Binder edits against a Micrococcales Clp R domain-containing protein

The target was a Clp R domain-containing protein from Micrococcales.

Target sequence: MSESIPNPGLSGSIRGVALAAIVEAQRQGLAIVEAEHVLLALAGDRHTSVGRFLEEHGLDHAAVLDALRQERVRSLQAVGVAPRDAKTLSATRIQRPRWGASARTAFDRAQKAASRFRRGPHRLTAFDLLHGILGAELGTVPRALAFAGVDRRALRDDVAARVGLGDAPAANP

Starting minibinder: DSVADYEKAFIKFDKMSDFEKKEILKTFRKARKNKDYEKLKALAKYFGFSLDQAYFFFFLEGLDFGDDDDDDDDD

Folding the sequences together gives this model.
Amino acid sequence: MSESIPNPGLSGSIRGVALAAIVEAQRQGLAIVEAEHVLLALAGDRHTSVGRFLEEHGLDHAAVLDALRQERVRSLQAVGVAPRDAKTLSATRIQRPRWGASARTAFDRAQKAASRFRRGPHRLTAFDLLHGILGAELGTVPRALAFAGVDRRALRDDVAARVGLGDAPAANP
Amino acid sequence: DSVADYEKAFIKFDKMSDFEKKEILKTFRKARKNKDYEKLKALAKYFGFSLDQAYFFFFLEGLDFGDDDDDDDDD
């Protein structure tokens, strides 16, 4: 029976990351899965190479969650709103997950970057997703990382170097 | 439990051949482009999905089959 569920729950796969990202959005009472939820999913499994990579850079799940919470608090304070958890969202349990724009854009970046080093089947990895997420210059993830003191571009270069994505024109100037 | 719905669908999809997977993905994309909601609902029902779940699932699965000539260069 082990073969009957070969991919769901496998750590490191994009399917596993997607399912974990749904859970992350649901914990916030949200139906829309955005890049920050995918990032939380990537950081959430310390048994994966991407999870260990993030932890080594100070971005385990708790640290990413804290960075995202700090971003939300600061963004709401800038417009004079105190942040609150949406307690009543649990009463609307009919939440159908959808990919948000930031997640779809991150996946597109990941797919386009990975196609330069592809040798066969189109198989995105968790590091490809991370590379795609880190490519966003604006939005929740880059702001959260900045508040956490993380140099997003340097981190993305480290991701690219580890997986050989070659997304930077790293030919010697 | 929406996660369990996706897990069942992964199993069902993985039992299909690569040809069948590509044909299902193509059929879904064409039905979405043509706004053929009856076909979209039929495909969703076959996998035990709402329509939103089907969009979520087939976007994800299409990433692995996205090296066709259909290069998405939309602005």

Every structure and outcome here was predicted by computer, not measured in a lab.

The first mutant combined S2→A, F59→Y and L63→K. Binder S2 had grazed target I22, Q26 and P97, F59 had rested on target W99, R104 and F107, and L63 on target F107 and L124. Judged against the parent sequence, predicted binding was about unchanged, and the edits were dropped. Y59 hydrogen-bonded to the target's R104 backbone and K63 paired with target D108 but left L124, so gains and losses may have cancelled.

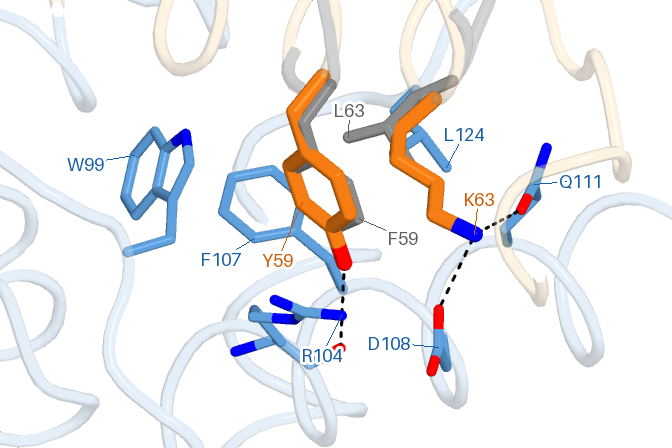
F59→Y and L63→K near target W99, R104, F107 and D108, with old side chains gray, new ones orange and target residues blue. These views use one predicted model apiece and draw its polar contacts as dashes; the text counts only contacts that most of the models share.

Next came V3→F and F56→K. Binder V3 had touched target L19, while F56 lay against target I22, V33 and P97 through W99. This mutant was probably far looser than the parent sequence, with no reliable placement on the target. A charge in that largely nonpolar site could be costly, though the bulkier F3 might also be responsible.

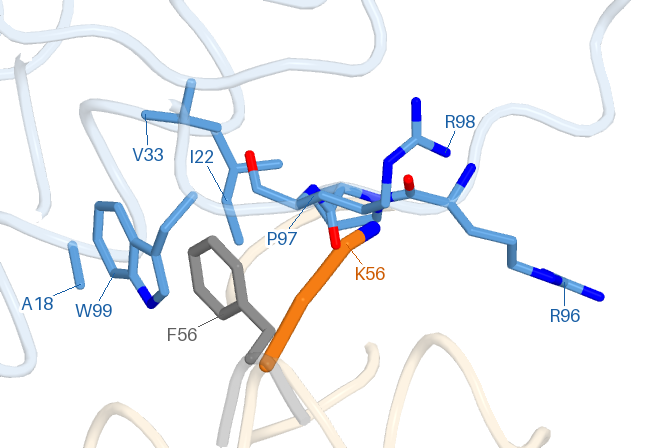
F56→K laid onto the parent's pose, near target I22, V33 and W99.

D14→W and E61→Y replaced binder acids that had formed salt bridges with target R15. They presumably made the binder far inferior to the parent sequence, and its position became uncertain. Aromatic rings cannot balance an arginine's charge, which suggested that at least one of these acids mattered.

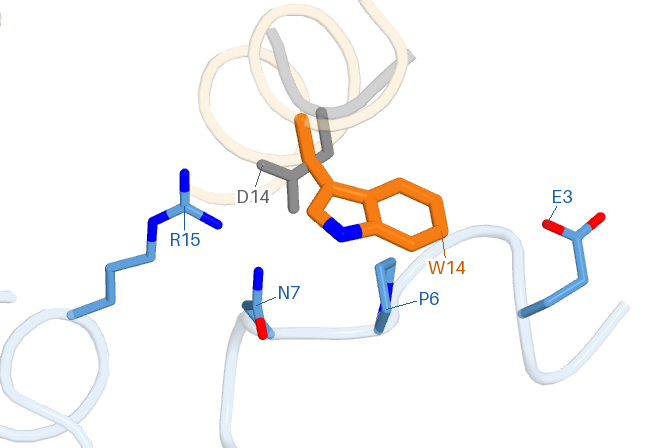
D14→W laid onto the parent's pose, near target P6, N7 and R15.

D67→Y and D73→E changed a binder residue that brushed target H122 and a tail residue with no lasting contact. Here predicted binding held roughly steady, and the parent sequence stayed. Neither new side chain engaged the target, which probably explained the indifference.

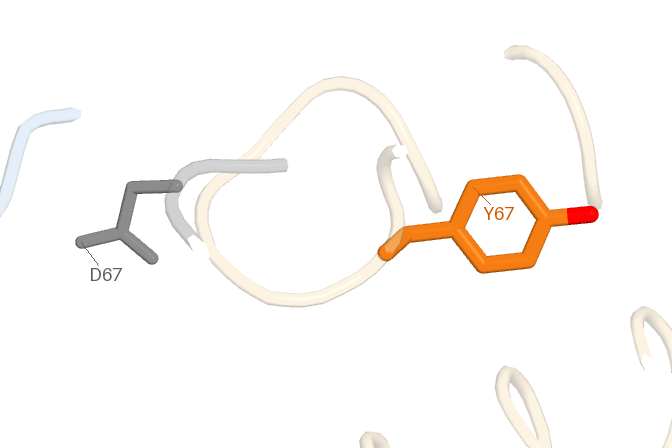
D67→Y with the old binder laid onto the new pose and no target residue close enough to draw.

D67→Y was then paired with L60→Y, whose leucine in binder helix 4 had nestled against target I14, R15 and A18. The modelled complex was far weaker, with no dependable arrangement. Since Y67 had just been tolerated, Y60 was the likely cause, perhaps too large and polar for that spot.

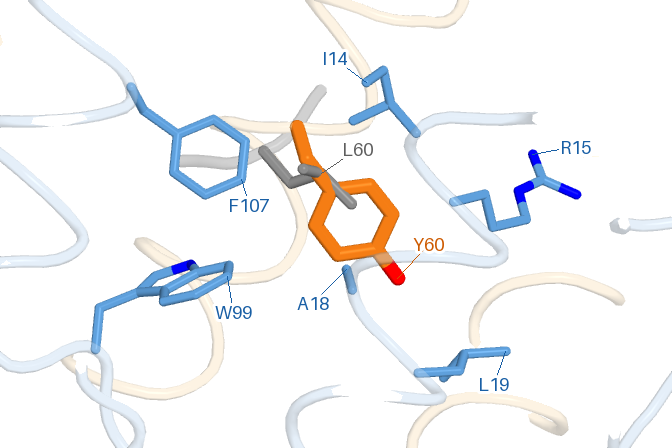
L60→Y among target I14, R15, A18 and F107.

Another mutant carried F59→R, D67→N and D73→N. Binder F59 had covered target W99, R104 and F107, while the aspartates made little or no contact. Once these edits were made, the predicted interaction was undermined. R59 reached target D108 but lost F107 and sat near the like charge of R104. Because tyrosine had been tolerated, a ring seemed preferable here, although the lost acids could have contributed.

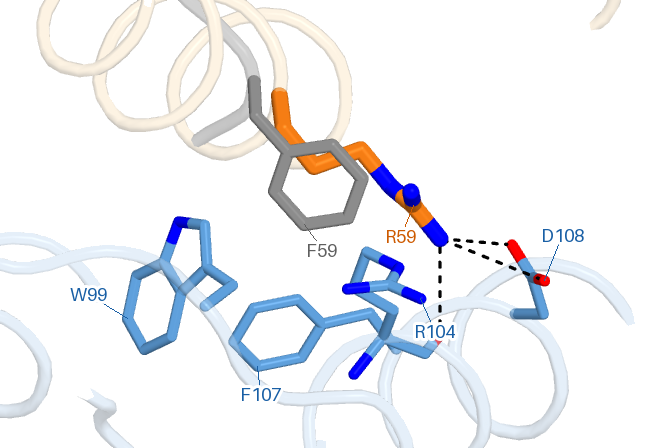
F59→R beside target W99, R104, F107 and D108.

V3→F returned with I11→V and F56→H. Binder V3 had contacted target L19, I11 nothing consistently, and F56 the patch around target I22 and W99. Predicted binding fell far below that of the parent sequence, and no convincing complex emerged. Histidine may have been too polar, but both mutants so far at position 56 also contained F3, leaving the cause unresolved.

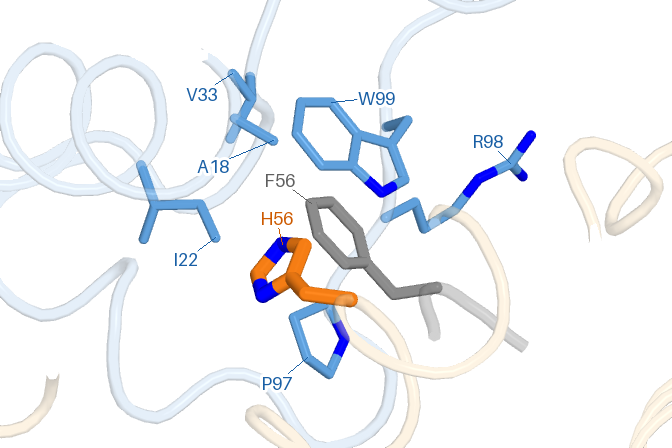
F56→H near target I22, V33, P97 and W99.

S2→A was next combined with G66→N. Binder S2 had skimmed target I22, Q26 and P97, and G66 had grazed target Q111. This mutant was probably tighter and became the parent sequence. A2 settled against target I22 and R96, with a backbone hydrogen bond to Q95, while N66 hydrogen-bonded to target H122. Binder D1 and D5 also paired with target R93 and R96, respectively. Better anchoring at both edges may have helped, though A2 had brought no net gain in the first mutant.

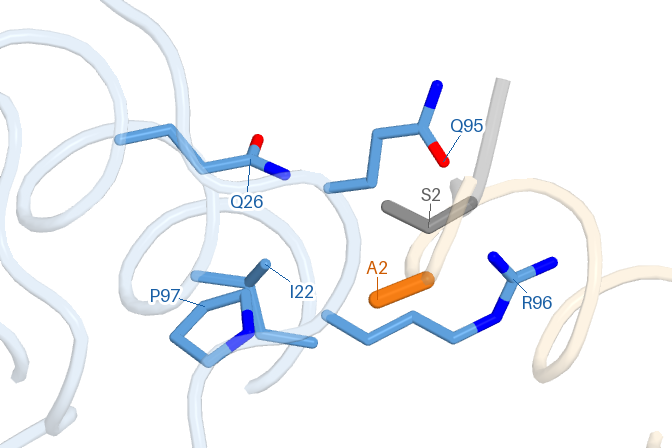
S2→A near target I22, Q26, Q95 and R96.

Y6→H, D52→E and F56→W followed. In the new parent, binder Y6 had touched target L19, I22 and W99, D52 target R98 and W99, and F56 target A18, W99 and F107. The edits presumably left the binder far inferior. It adopted a different pose, with W56 against target R104, F107, D108 and Q111, and all three residues left W99. The larger ring or the loss of Y6 may have disrupted the original fit.

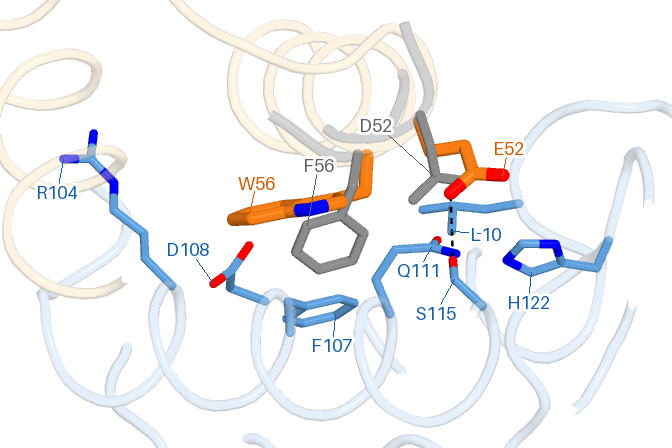
F56→W and D52→E near target F107, Q111 and S115, with the old binder laid onto the new pose.

D1→S and E7→M replaced binder D1, which had engaged target Q26 and R93, and E7, which had leaned on target L19. Here predicted binding dropped sharply. S1 made no steady contact, M7 touched target L10 and L19, and binder Y6 and F56 lost contacts with target W99 and F107, respectively. Removing acids near an arginine-rich surface may have hurt, but the contacts did not fully explain so large a drop.

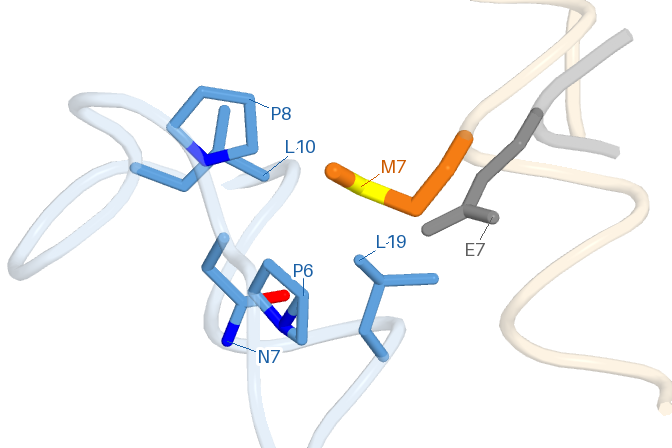
E7→M near target P8, L10 and L19.

The next mutant had Q53→D, F56→M and D64→I. Binder Q53 had brushed target R96, F56 had sat against target A18, W99 and F107, and D64 against target R123. The computed complex was weaker than the parent's. D53 paired with R96 and I64 reached target I14 and R15, but M56 lost A18 and binder D1 lost its partners. A flexible methionine perhaps filled the site less well than a ring.

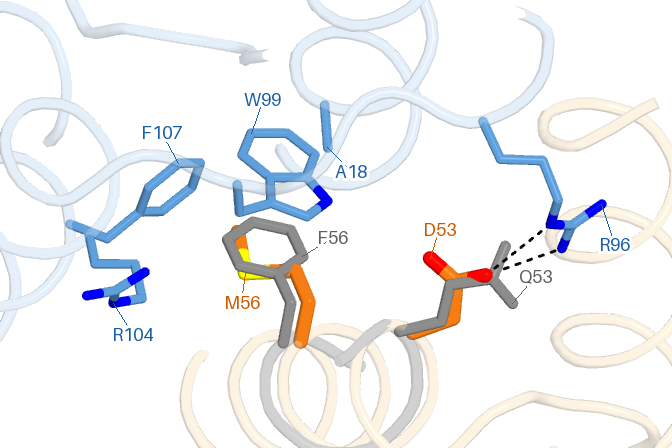
F56→M and Q53→D near target A18, R96, W99 and F107.

V3→Y, D14→N and L60→M altered binder residues that had met target I22, R15 and the I14/R15/F107 patch, respectively. Once they were made, the predicted interaction was severely undermined, leaving no trustworthy pose. Added bulk at 3, lost charge at 14 or a poorer fit at 60 could each have been responsible.

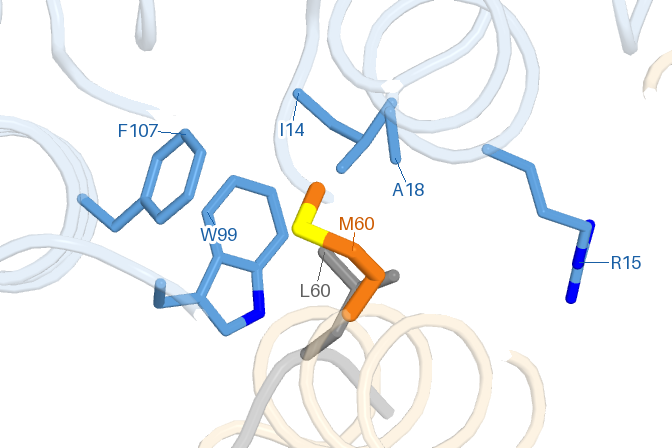
L60→M among target I14, R15, A18 and F107.

Then came E38→K, L63→I and D64→L. Binder E38 had no stable contact, L63 had touched target F107, Q111 and L124, and D64 target R123. Against the parent sequence, predicted binding barely changed, so the edits were left behind. L64 reached target I14, but binder L60 lost it and I63 lost target L124, plausibly an even trade.

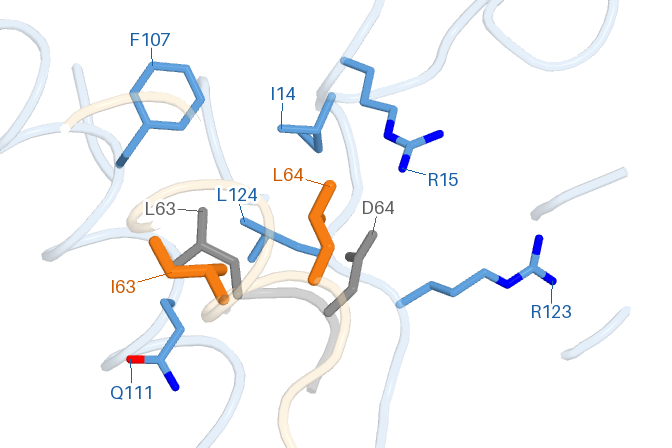
L63→I and D64→L near target I14, F107, Q111 and L124.

F10→H and E61→L replaced a binder ring lying across target R15 and L19 and an acid paired with R15. This mutant was probably far looser, and could not be placed with confidence. As with the earlier edits around R15, losing charge pairing was a plausible reason, as was thinning the nonpolar cover over L19.

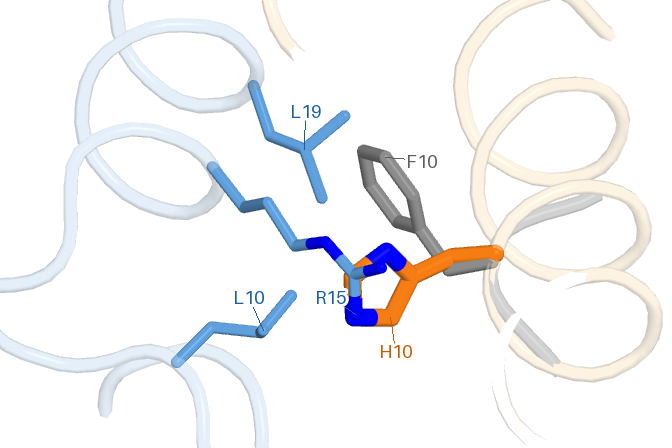
F10→H laid onto the parent's pose, near target L10, R15 and L19.

Q53→E, D64→L and D69→T changed binder residues that had grazed target R96, rested on target R123 and made no steady contact, respectively. They presumably made the binder superior, and this became the parent sequence. E53 formed a salt bridge with R96, L64 nestled against target I14 and L124, and T69 stayed free, while binder D1 lost its contacts. The new charge pair and nonpolar packing likely helped together, since similar edits had brought no gain in other combinations.

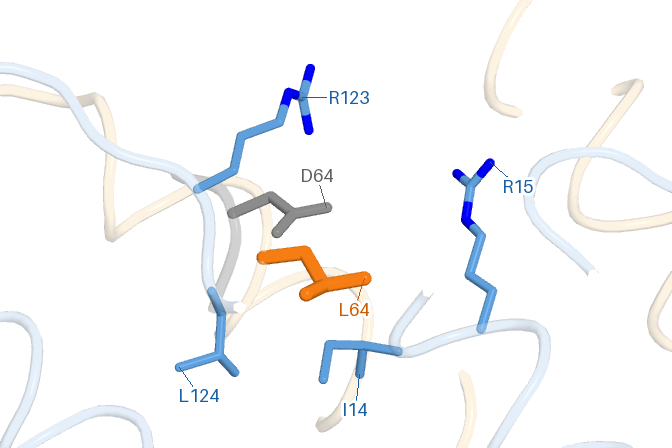
D64→L near target I14, R15, R123 and L124.

L63→I and D73→N were tried on that parent, where binder L63 had touched target F107 and Q111 and D73 had been free. The modelled complex was essentially no different, and the edits were not kept. I63 retained Q111 but lost F107, suggesting some tolerance at this position, and N73 remained unengaged.

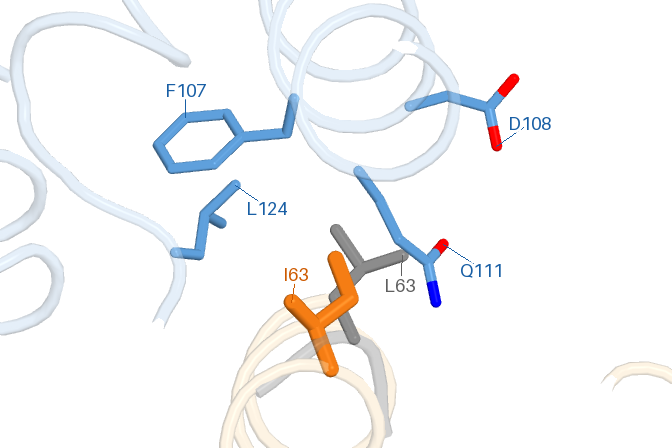
L63→I near target F107, D108, Q111 and L124.

The best design therefore carried S2→A, Q53→E, D64→L, G66→N and D69→T. It was predicted to bind far better than the start, with a confidently modelled interface.

Final sequence: DAVADYEKAFIKFDKMSDFEKKEILKTFRKARKNKDYEKLKALAKYFGFSLDEAYFFFFLEGLLFNDDTDDDDDD

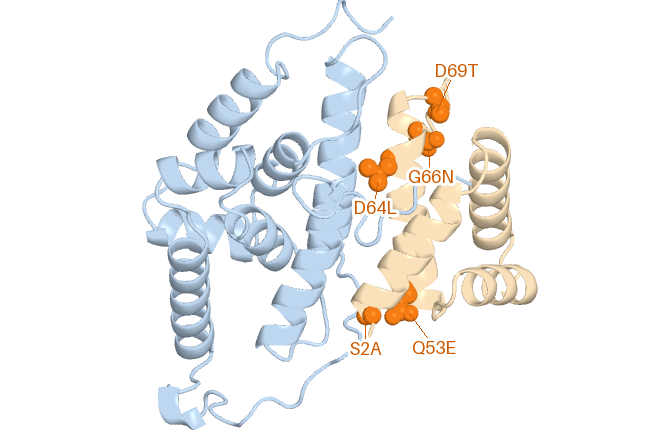
The final complex, with the target pale blue, the binder pale orange and side chains changed from the start as orange spheres.

For this target, the predictions favored a nonpolar core bordered by acids. In binder helix 4, that meant phenylalanine at 56 and an aromatic ring at 59 for the target's W99, R104 and F107 patch, leucine at 60 against target R15 and F107, and leucine at 64 against target I14 and L124. In helix 1, binder V3, Y6 and F10 covered the surface around target L19 and I22. Binder D14 and E61 paired with target R15, and D5 and E53 with target R96. Position 63 and the tail residue at 73 were more forgiving.

The predictions disfavored mutants with aromatics at binder position 3, tyrosine at 60, arginine at 59, replacements for F56, or loss of the acids facing target R15. Most of those edits came in groups, so their individual costs remained uncertain.